The target was UPF0235 protein DSZ28_01075 from Gammaproteobacteria.

Target sequence: MTSLRIKVVPGASRSEIAGWLNDRLKVRVAAVPENGKANRAVEDLLSKALGISSRQVHITAGTQSPRKTVEIEGLSLLDIKNQLGANNT

Starting antibody Fv (heavy chain HC and light chain LC, each numbered sequentially): VH: EVQLVESGGGVVQPGGSLRLSCAASGFTSSDSTMSWIRQAPGKGLEWVSGILHSSGNTYYRDSVKGRFTISRDNSRKTLYLQMNSLRAEDTAVYYCARATVIELFYIALAYWGQGTTVTVSS VL: DIVMTQTPLSLPVTPGEPASISCRSNQDLGILTAINKLEWYLQKPGQSPRLLIYKVSNRFSGVPDRFSGSGAGTDFTLRISRVEAEDVGVYYCMQRLLARLTFGQGTKVDIK

Folding the sequences together gives this model.
């Protein structure tokens, strides 16, 4: 299990990975922030972007906050950062 | 000096087996992301298999899954491809490629070997 | 599955003239990778492939400035501002998802 910190913008025009702020991945989702729809959309987007099953991606903290923690099975944090374009600029 | 050298190619009958090796020298780490890429005569590049840097997870193109096994031996700085149940369509030059950190958290295949030839014919 | 489609597949050129190669993805790479992890490789006759462009537009070390890359989303382009005889070979675009790679079919650049 690998912990990834994210910041979520719900209700966006489309779902996308919007880059990094330090160690926190910025994520936009089109789903509205109600009834867990935004959380499910985040998990679906990350699983697609990492090429893994949605069963490997779980929001484990900050479920009602834009600042969330996601647990990812089967990948190291380095693998995730390499895939998702983390920069240290 | 940084170098990748493939070996283990040859001529084999359909259904046979070969083990390819890729010896790495001049690198400071043995656990980099590495790939096998092949090229059939007169054809383009085709990814075969890869192994991730940190996690060591392995990936295969569908047509070789179950027949080919990628592995590495970090103590010998060597990447392997065990190829079983070989078919005529597996005939190709097989390249080993190793990722290099180009920028923090960006890696790319900057180092390629010269290739080893596998011919599957009756 | 991601599919990368190159056009043209054959590109005869006159030295000194510009050349352009298109690469199209069936999926928006910006959404998947945040930075469009699209790369260009050159395989000169009788040689192994070598990296030219990474991250859509960045030249790898030692690559002449006549090579440039551009694009986003699904559409990407490699341009050679003034083709030289040493530029002949097959050009491939490539996308990476973890350790999975997807190459385009290749564009063979030859002198007319």
């Amino acid at each position: 299990m690998t912990s990834l910190r994210i910041k979520v913008v719900p209700g966006a025009s489309r779902s996308e990975i919007a880059g990094w702020l330090n160690d926190r991945l910025k994520v936009r989702v089109a789903a509205v922030p109600e009834n867990g729809k935004a959380n499910r959309a985040v998990e679906d987007l990350l699983s697609k972007a990492l090429g893994i099953s949605s069963r490997q991606v779980h929001i484990t903290a900050g479920t009602q906050s834009p600042r969330k923690t996601v647990e990812i099975e089967g990948l190291s944090l380095l693998d995730i950062k390499n895939q998702l374009g983390a920069n240290n600029t | 000096e940084v170098q990748l050298v493939e070996s283990g190619g040859g001529v084999v009958q359909p259904g046979g087996s070969l083990r390819l090796s890729c010896a790495a020298s001049g690198f400071t780490s043995s656990d980099s992301t590495m790939s096998w890429i092949r090229q059939a005569p007169g054809k383009g590049l085709e990814w075969v298999s890869g192994i991730l840097h940190s996690s060591g997870n392995t990936y295969y193109r569908d047509s070789v899954k179950g027949r080919f096994t990628i592995s590495r031996d970090n103590s010998r700085k060597t990447l392997y491809l065990q190829m079983n149940s070989l078919r005529a369509e597996d005939t190709a030059v097989y390249y080993c490629a190793r990722a290099t950190v180009i920028e923090l958290f960006y890696i790319a295949l900057a180092y390629w070997g010269q290739g080893t030839t596998v011919t599957v014919s009756s | 599955d991601i599919v990368m489609t190159q056009t043209p597949l054959s590109l005869p050129v006159t030295p000194g003239e510009p050349a352009s190669i298109s690469c199209r993805s069936n999926q928006d790479l910006g959404i998947l990778t945040a930075i469009n992890k699209l790369e260009w490789y050159l395989q000169k006759p009788g040689q192994s492939p070598r990296l030219l462009i990474y991250k859509v537009s960045n030249r790898f070390s030692g690559v002449p400035d006549r090579f440039s890359g551009s694009g986003a989303g699904t559409d990407f382009t490699l341009r050679i501002s003034r083709v030289e005889a040493e530029d002949v070979g097959v050009y491939y675009c490539m996308q990476r998802l973890l350790a999975r790679l997807t190459f385009g079919q290749g564009t063979k650049v030859d002198i007319k």

All structures and effects on binding here were computed by a structure prediction model and are plausible estimates, not measurements.

## Design 1

HC p.Ser54Thr, LC p.Ile31Asp and LC p.Ala34Tyr together scored far below the start. HC Ser54 had hydrogen-bonded to target Ser76, while LC Ile31 had rested against target Arg14 and Glu16, and LC Ala34 against target Ile17. The variant could not be placed reliably, leaving its contacts unknown.

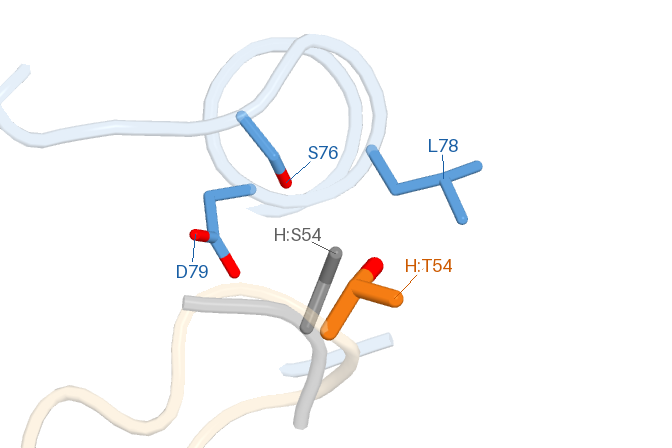
HC p.Ser54Thr is shown with the old side chain in gray, the new in orange, and target Ser76, Leu78 and Asp79 in blue. Throughout, dashed lines are the polar contacts of just the one model drawn; the description keeps to bonds found in a majority of the models.

## Design 2

With HC p.Leu104Thr and LC p.Leu32Trp, p.Ala34Met and p.Lys37Ser, predicted affinity fell sharply from the start. No dependable binding mode emerged. Larger side chains may have crowded target Lys48 and Ile17, and serine was probably too short to keep LC Lys37's hydrogen bond to the target Asn82 backbone.

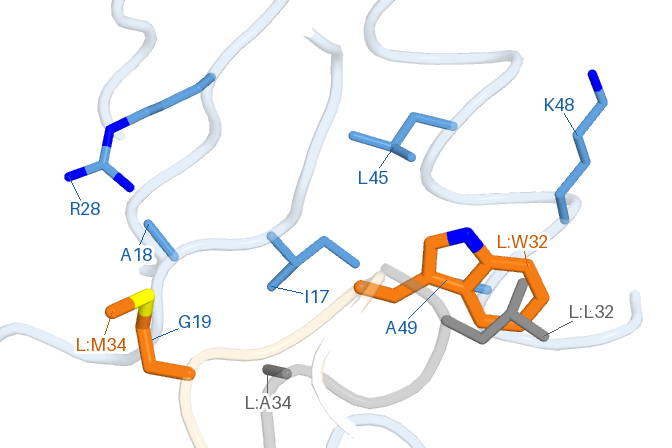
LC p.Leu32Trp and p.Ala34Met are shown with target Ile17, Lys48 and Ala49.

## Design 3

HC p.Leu52Phe with LC p.Ile35Pro and p.Lys55Thr was expected to hurt greatly relative to the start. HC Leu52 had contacted target Asp79, and LC Ile35 target Gly85. The new arrangement was uncertain, although proline's restricted backbone could have distorted the first LC loop.

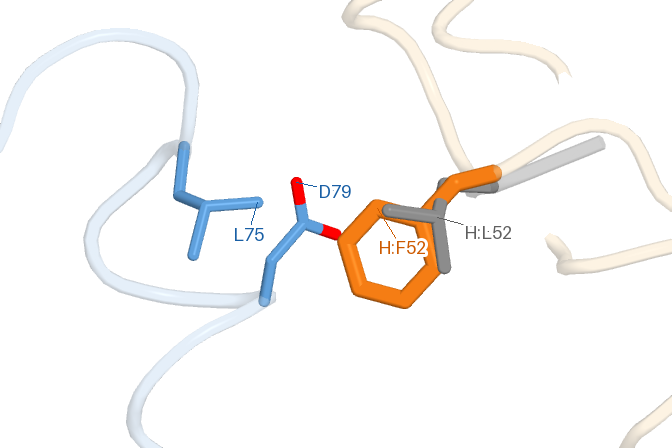
HC p.Leu52Phe is overlaid on the earlier pose beside target Leu75 and Asp79.

## Design 4

HC p.Ser54Asn, HC p.Phe105Gly and LC p.Gln27Leu scored far below the start. Glycine removed the ring that had lain against target Leu78, Lys81 and Ala86, plausibly costing a hydrophobic anchor. The resulting complex was too uncertain to interpret.

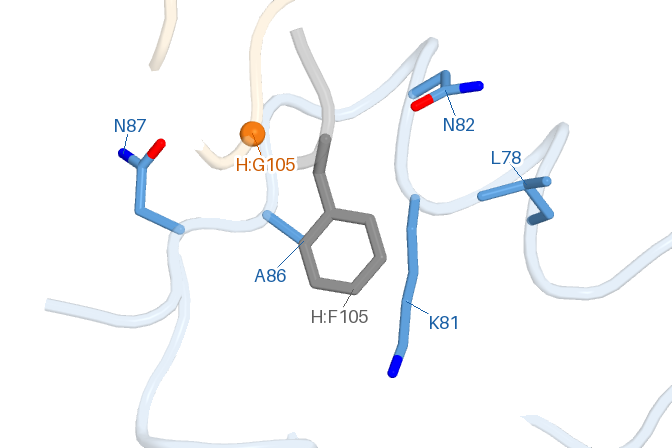
HC p.Phe105Gly is overlaid on the earlier pose beside target Leu78, Lys81 and Ala86.

## Design 5

Predicted affinity fell steeply with LC p.Asp28Asn, p.Leu32Glu, p.Ala34Lys and p.Lys55Ser, so the start remained the running best. Asparagine lacked the charge behind LC Asp28's salt bridge to target Arg14, and charges replaced nonpolar groups facing target Lys48 and Ile17. No reliable structure showed which mattered.

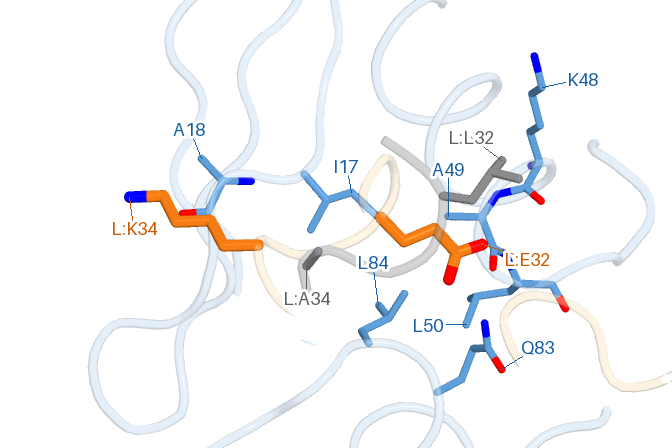
LC p.Leu32Glu and p.Ala34Lys are overlaid on the earlier pose near target Ile17 and Lys48.

## Design 6

HC p.Asn57Thr with LC p.Thr33Leu scored above the start and became the running best. HC Thr57 preserved the hydrogen bond to the target Gly74 backbone. LC Thr33 had only grazed target Gln83 to Gly85, whereas leucine settled against target Ala49. That nonpolar contact may have outweighed those lost between LC Ile35 and target Gly85, and between LC Leu97 and target Gln83.

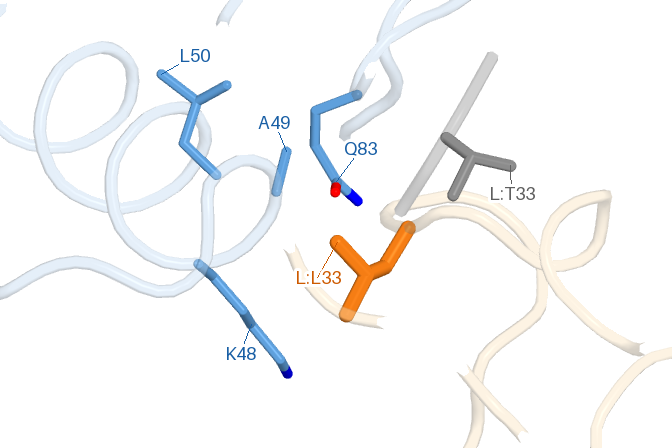
LC p.Thr33Leu is shown with target Ala49 and Gln83.

## Design 7

HC p.Ser54Val, HC p.Leu104Phe and LC p.Leu33Tyr scored far below the running best. Valine lacked the hydroxyl for bonding to target Ser76, and tyrosine may have suited target Ala49 less well than leucine. With the binder's placement unresolved, both explanations remained tentative.

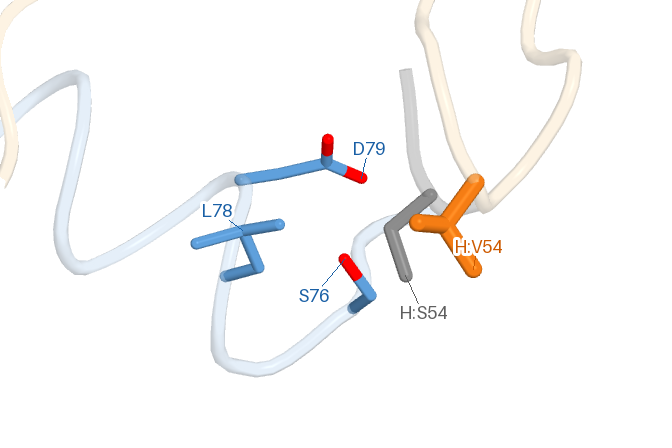
HC p.Ser54Val is shown with target Ser76, Leu78 and Asp79.

## Design 8

LC p.Leu33Phe and p.Leu97Pro were expected to hurt and were not retained. LC residue 33 moved from target Ala49 to Gln83 and Leu84. LC residue 97 lost target Gly51, and neighboring LC Leu98 lost target Leu75. New backbone bonds to target Gly74 and Ile17 apparently did not compensate.

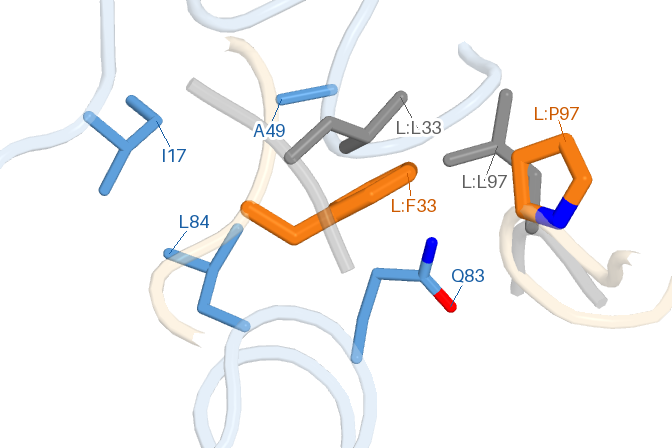
LC p.Leu33Phe and p.Leu97Pro appear near target Ala49, Gln83 and Leu84, with the old binder overlaid on the new pose.

## Design 9

Predicted affinity rose with HC p.Ser54Met, HC p.Phe105Tyr, LC p.Ala34Leu and LC p.Ile35Asp, all of which were carried forward. HC Tyr105 kept the ring against target Leu78, Lys81 and Ala86, exchanging Gly85 for Asn87. LC Leu34 made only glancing contact, and LC Asp35 no stable one.

Elsewhere, LC Ile31 gained a backbone bond with target Ile17, and LC Leu97 added target Leu50 and Gln83. These gains may have offset the hydrogen bond lost between HC residue 54 and target Ser76, and the backbone bond lost between HC Ser55 and target Asp79.

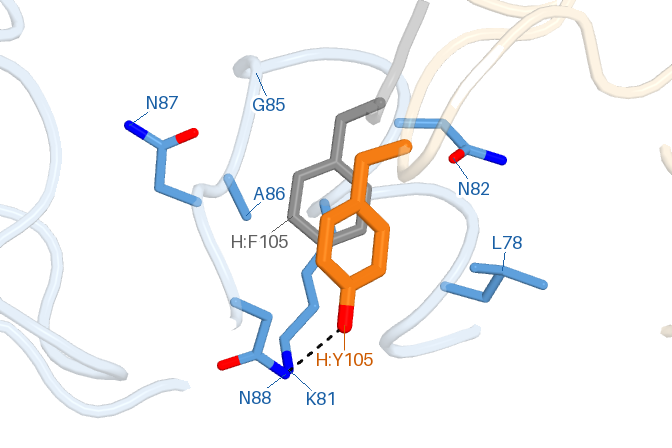
HC p.Phe105Tyr is shown with target Leu78, Lys81, Ala86 and Asn87.

## Design 10

HC p.Tyr105Trp with LC p.Leu34Gly scored far below the running best. The binder shifted, with tryptophan reaching target Trp20 and keeping Lys81 but leaving Leu78, Ala86 and Asn87. LC Gly34 made no lasting contact. Despite new HC contacts, LC Leu32 lost target Leu45 and Lys48, and LC Lys37 its bond to target Asn82, suggesting a poorly seated light chain.

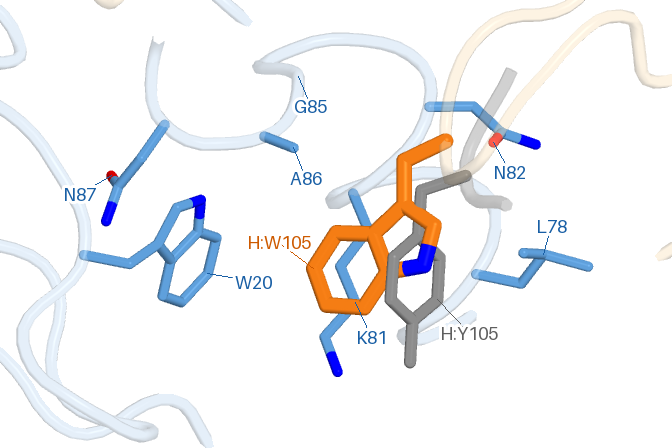
HC p.Tyr105Trp is shown with target Trp20, Leu78 and Lys81.

## Design 11

HC p.Leu52Phe and p.Tyr106Asn with LC p.Ile31Leu and p.Leu97Asn were expected to hurt greatly. LC residue 97 traded packing against target Leu50, Gly51 and Gln83 for hydrogen bonds to Gln83 and the Lys48 backbone. The other changed positions kept or added contacts, so polar bonds may have been a poor substitute for burying leucine.

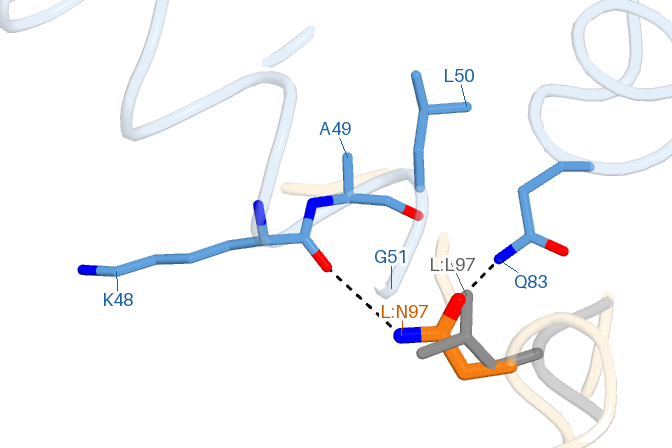
LC p.Leu97Asn is shown with target Lys48, Leu50, Gly51 and Gln83.

## Design 12

Predicted affinity fell with HC p.Leu104Met and LC p.Leu97Val. HC residue 104 had no consistent contact before or after. LC Val97 retained target Leu50 but lost Gly51 and Gln83, probably because of its shorter reach.

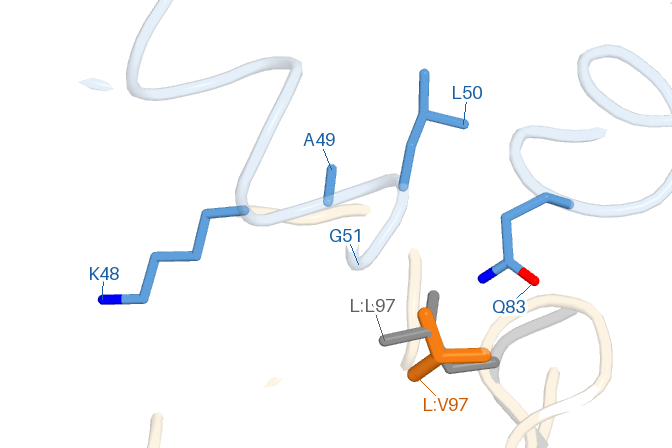
LC p.Leu97Val is shown with target Leu50, Gly51 and Gln83.

## Design 13

HC p.Met54Ser, HC p.Leu104Gln and LC p.Asn36Gln scored above the running best and replaced it. These positions went from no stable contact to faint contact at most, which did not explain the gain. The effect may have been indirect, because the binder repositioned. HC Tyr105 exchanged target Leu78 for Trp20 and Gly85, LC Leu33 regained target Ala49, and LC Ile31 left target Glu16 and Ile17.

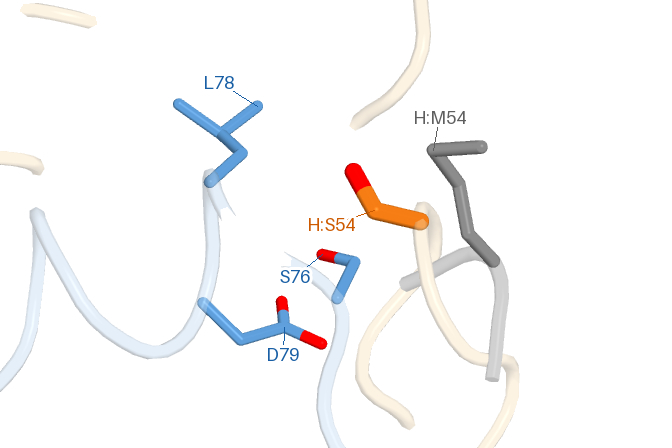
HC p.Met54Ser is shown with target Ser76, Leu78 and Asp79.

## Design 14

HC p.Ser54Tyr, p.Ser55His and p.Tyr105Trp scored below the running best. HC Tyr54 made firmer contact with target Ser76, and HC Trp105 kept tyrosine's partners. HC His55 lay against target Gly74 and Leu75 but lacked serine's hydrogen bond to Asp79, a possible cause of the decline.

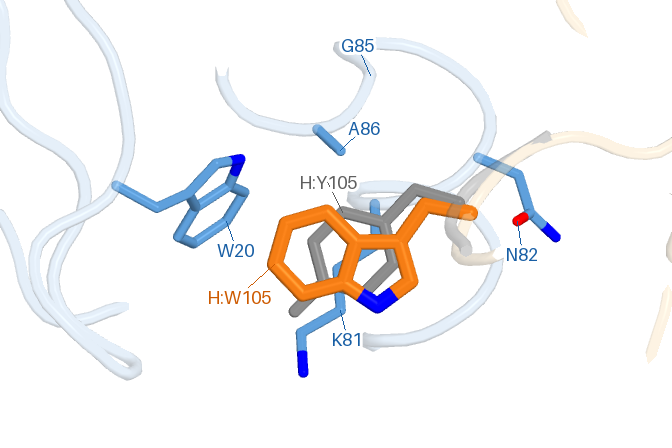
HC p.Tyr105Trp is shown with target Trp20, Lys81, Gly85 and Ala86.

## Design 15

With HC p.Leu52Asp and p.Ser54Asp, predicted affinity fell far below that of the running best. Both positions had been near target Asp79, with HC Leu52 resting directly on it. Repulsion between negative charges was a likely cause, though no trustworthy complex was obtained.

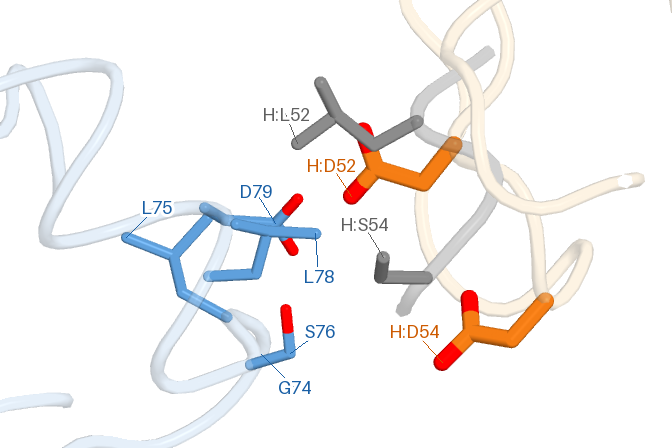
HC p.Leu52Asp and p.Ser54Asp are overlaid on the earlier pose beside target Ser76 and Asp79.

## Final design and target preferences

Design 13 was the overall best, scoring far above the start with a confidently predicted interface. It carried HC p.Asn57Thr, p.Leu104Gln and p.Phe105Tyr, plus LC p.Thr33Leu, p.Ala34Leu, p.Ile35Asp and p.Asn36Gln.

Final sequence: VH: EVQLVESGGGVVQPGGSLRLSCAASGFTSSDSTMSWIRQAPGKGLEWVSGILHSSGTTYYRDSVKGRFTISRDNSRKTLYLQMNSLRAEDTAVYYCARATVIEQYYIALAYWGQGTTVTVSS VL: DIVMTQTPLSLPVTPGEPASISCRSNQDLGILLLDQKLEWYLQKPGQSPRLLIYKVSNRFSGVPDRFSGSGAGTDFTLRISRVEAEDVGVYYCMQRLLARLTFGQGTKVDIK

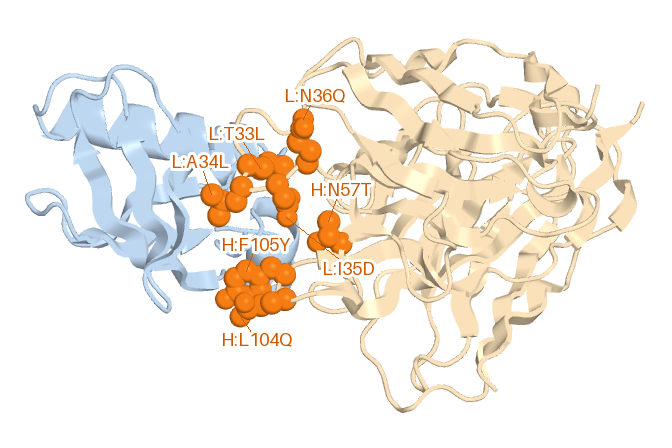
The final complex shows the target in pale blue, the binder in pale orange, and side chains differing from the start as orange spheres.

No change was tested alone, so preferences at individual positions were inferred. On the HC, the predictions favored Tyr105 against target Trp20, Lys81, Gly85 and Ala86, with Leu52 on target Asp79 and Ile107 on target Asn82. Small polar residues suited HC positions 55 and 57, bonding to target Asp79 and the Gly74 backbone, respectively.

On the LC, they favored leucines: positions 32 to 34 covered target Leu45, Lys48, Ala49, Ile17, Gly19 and Leu84 to Ala86, while 97 and 98 met target Gly51, Leu75 and Gln83. The long LC Lys37 reached the backbone of target Asn82 and Gln83.

The predictions disfavored designs with acidic residues near target Asp79, phenylalanine at HC 52, glycine or tryptophan at HC 105, aromatics at LC 32 to 34, or proline, valine or asparagine at LC 97.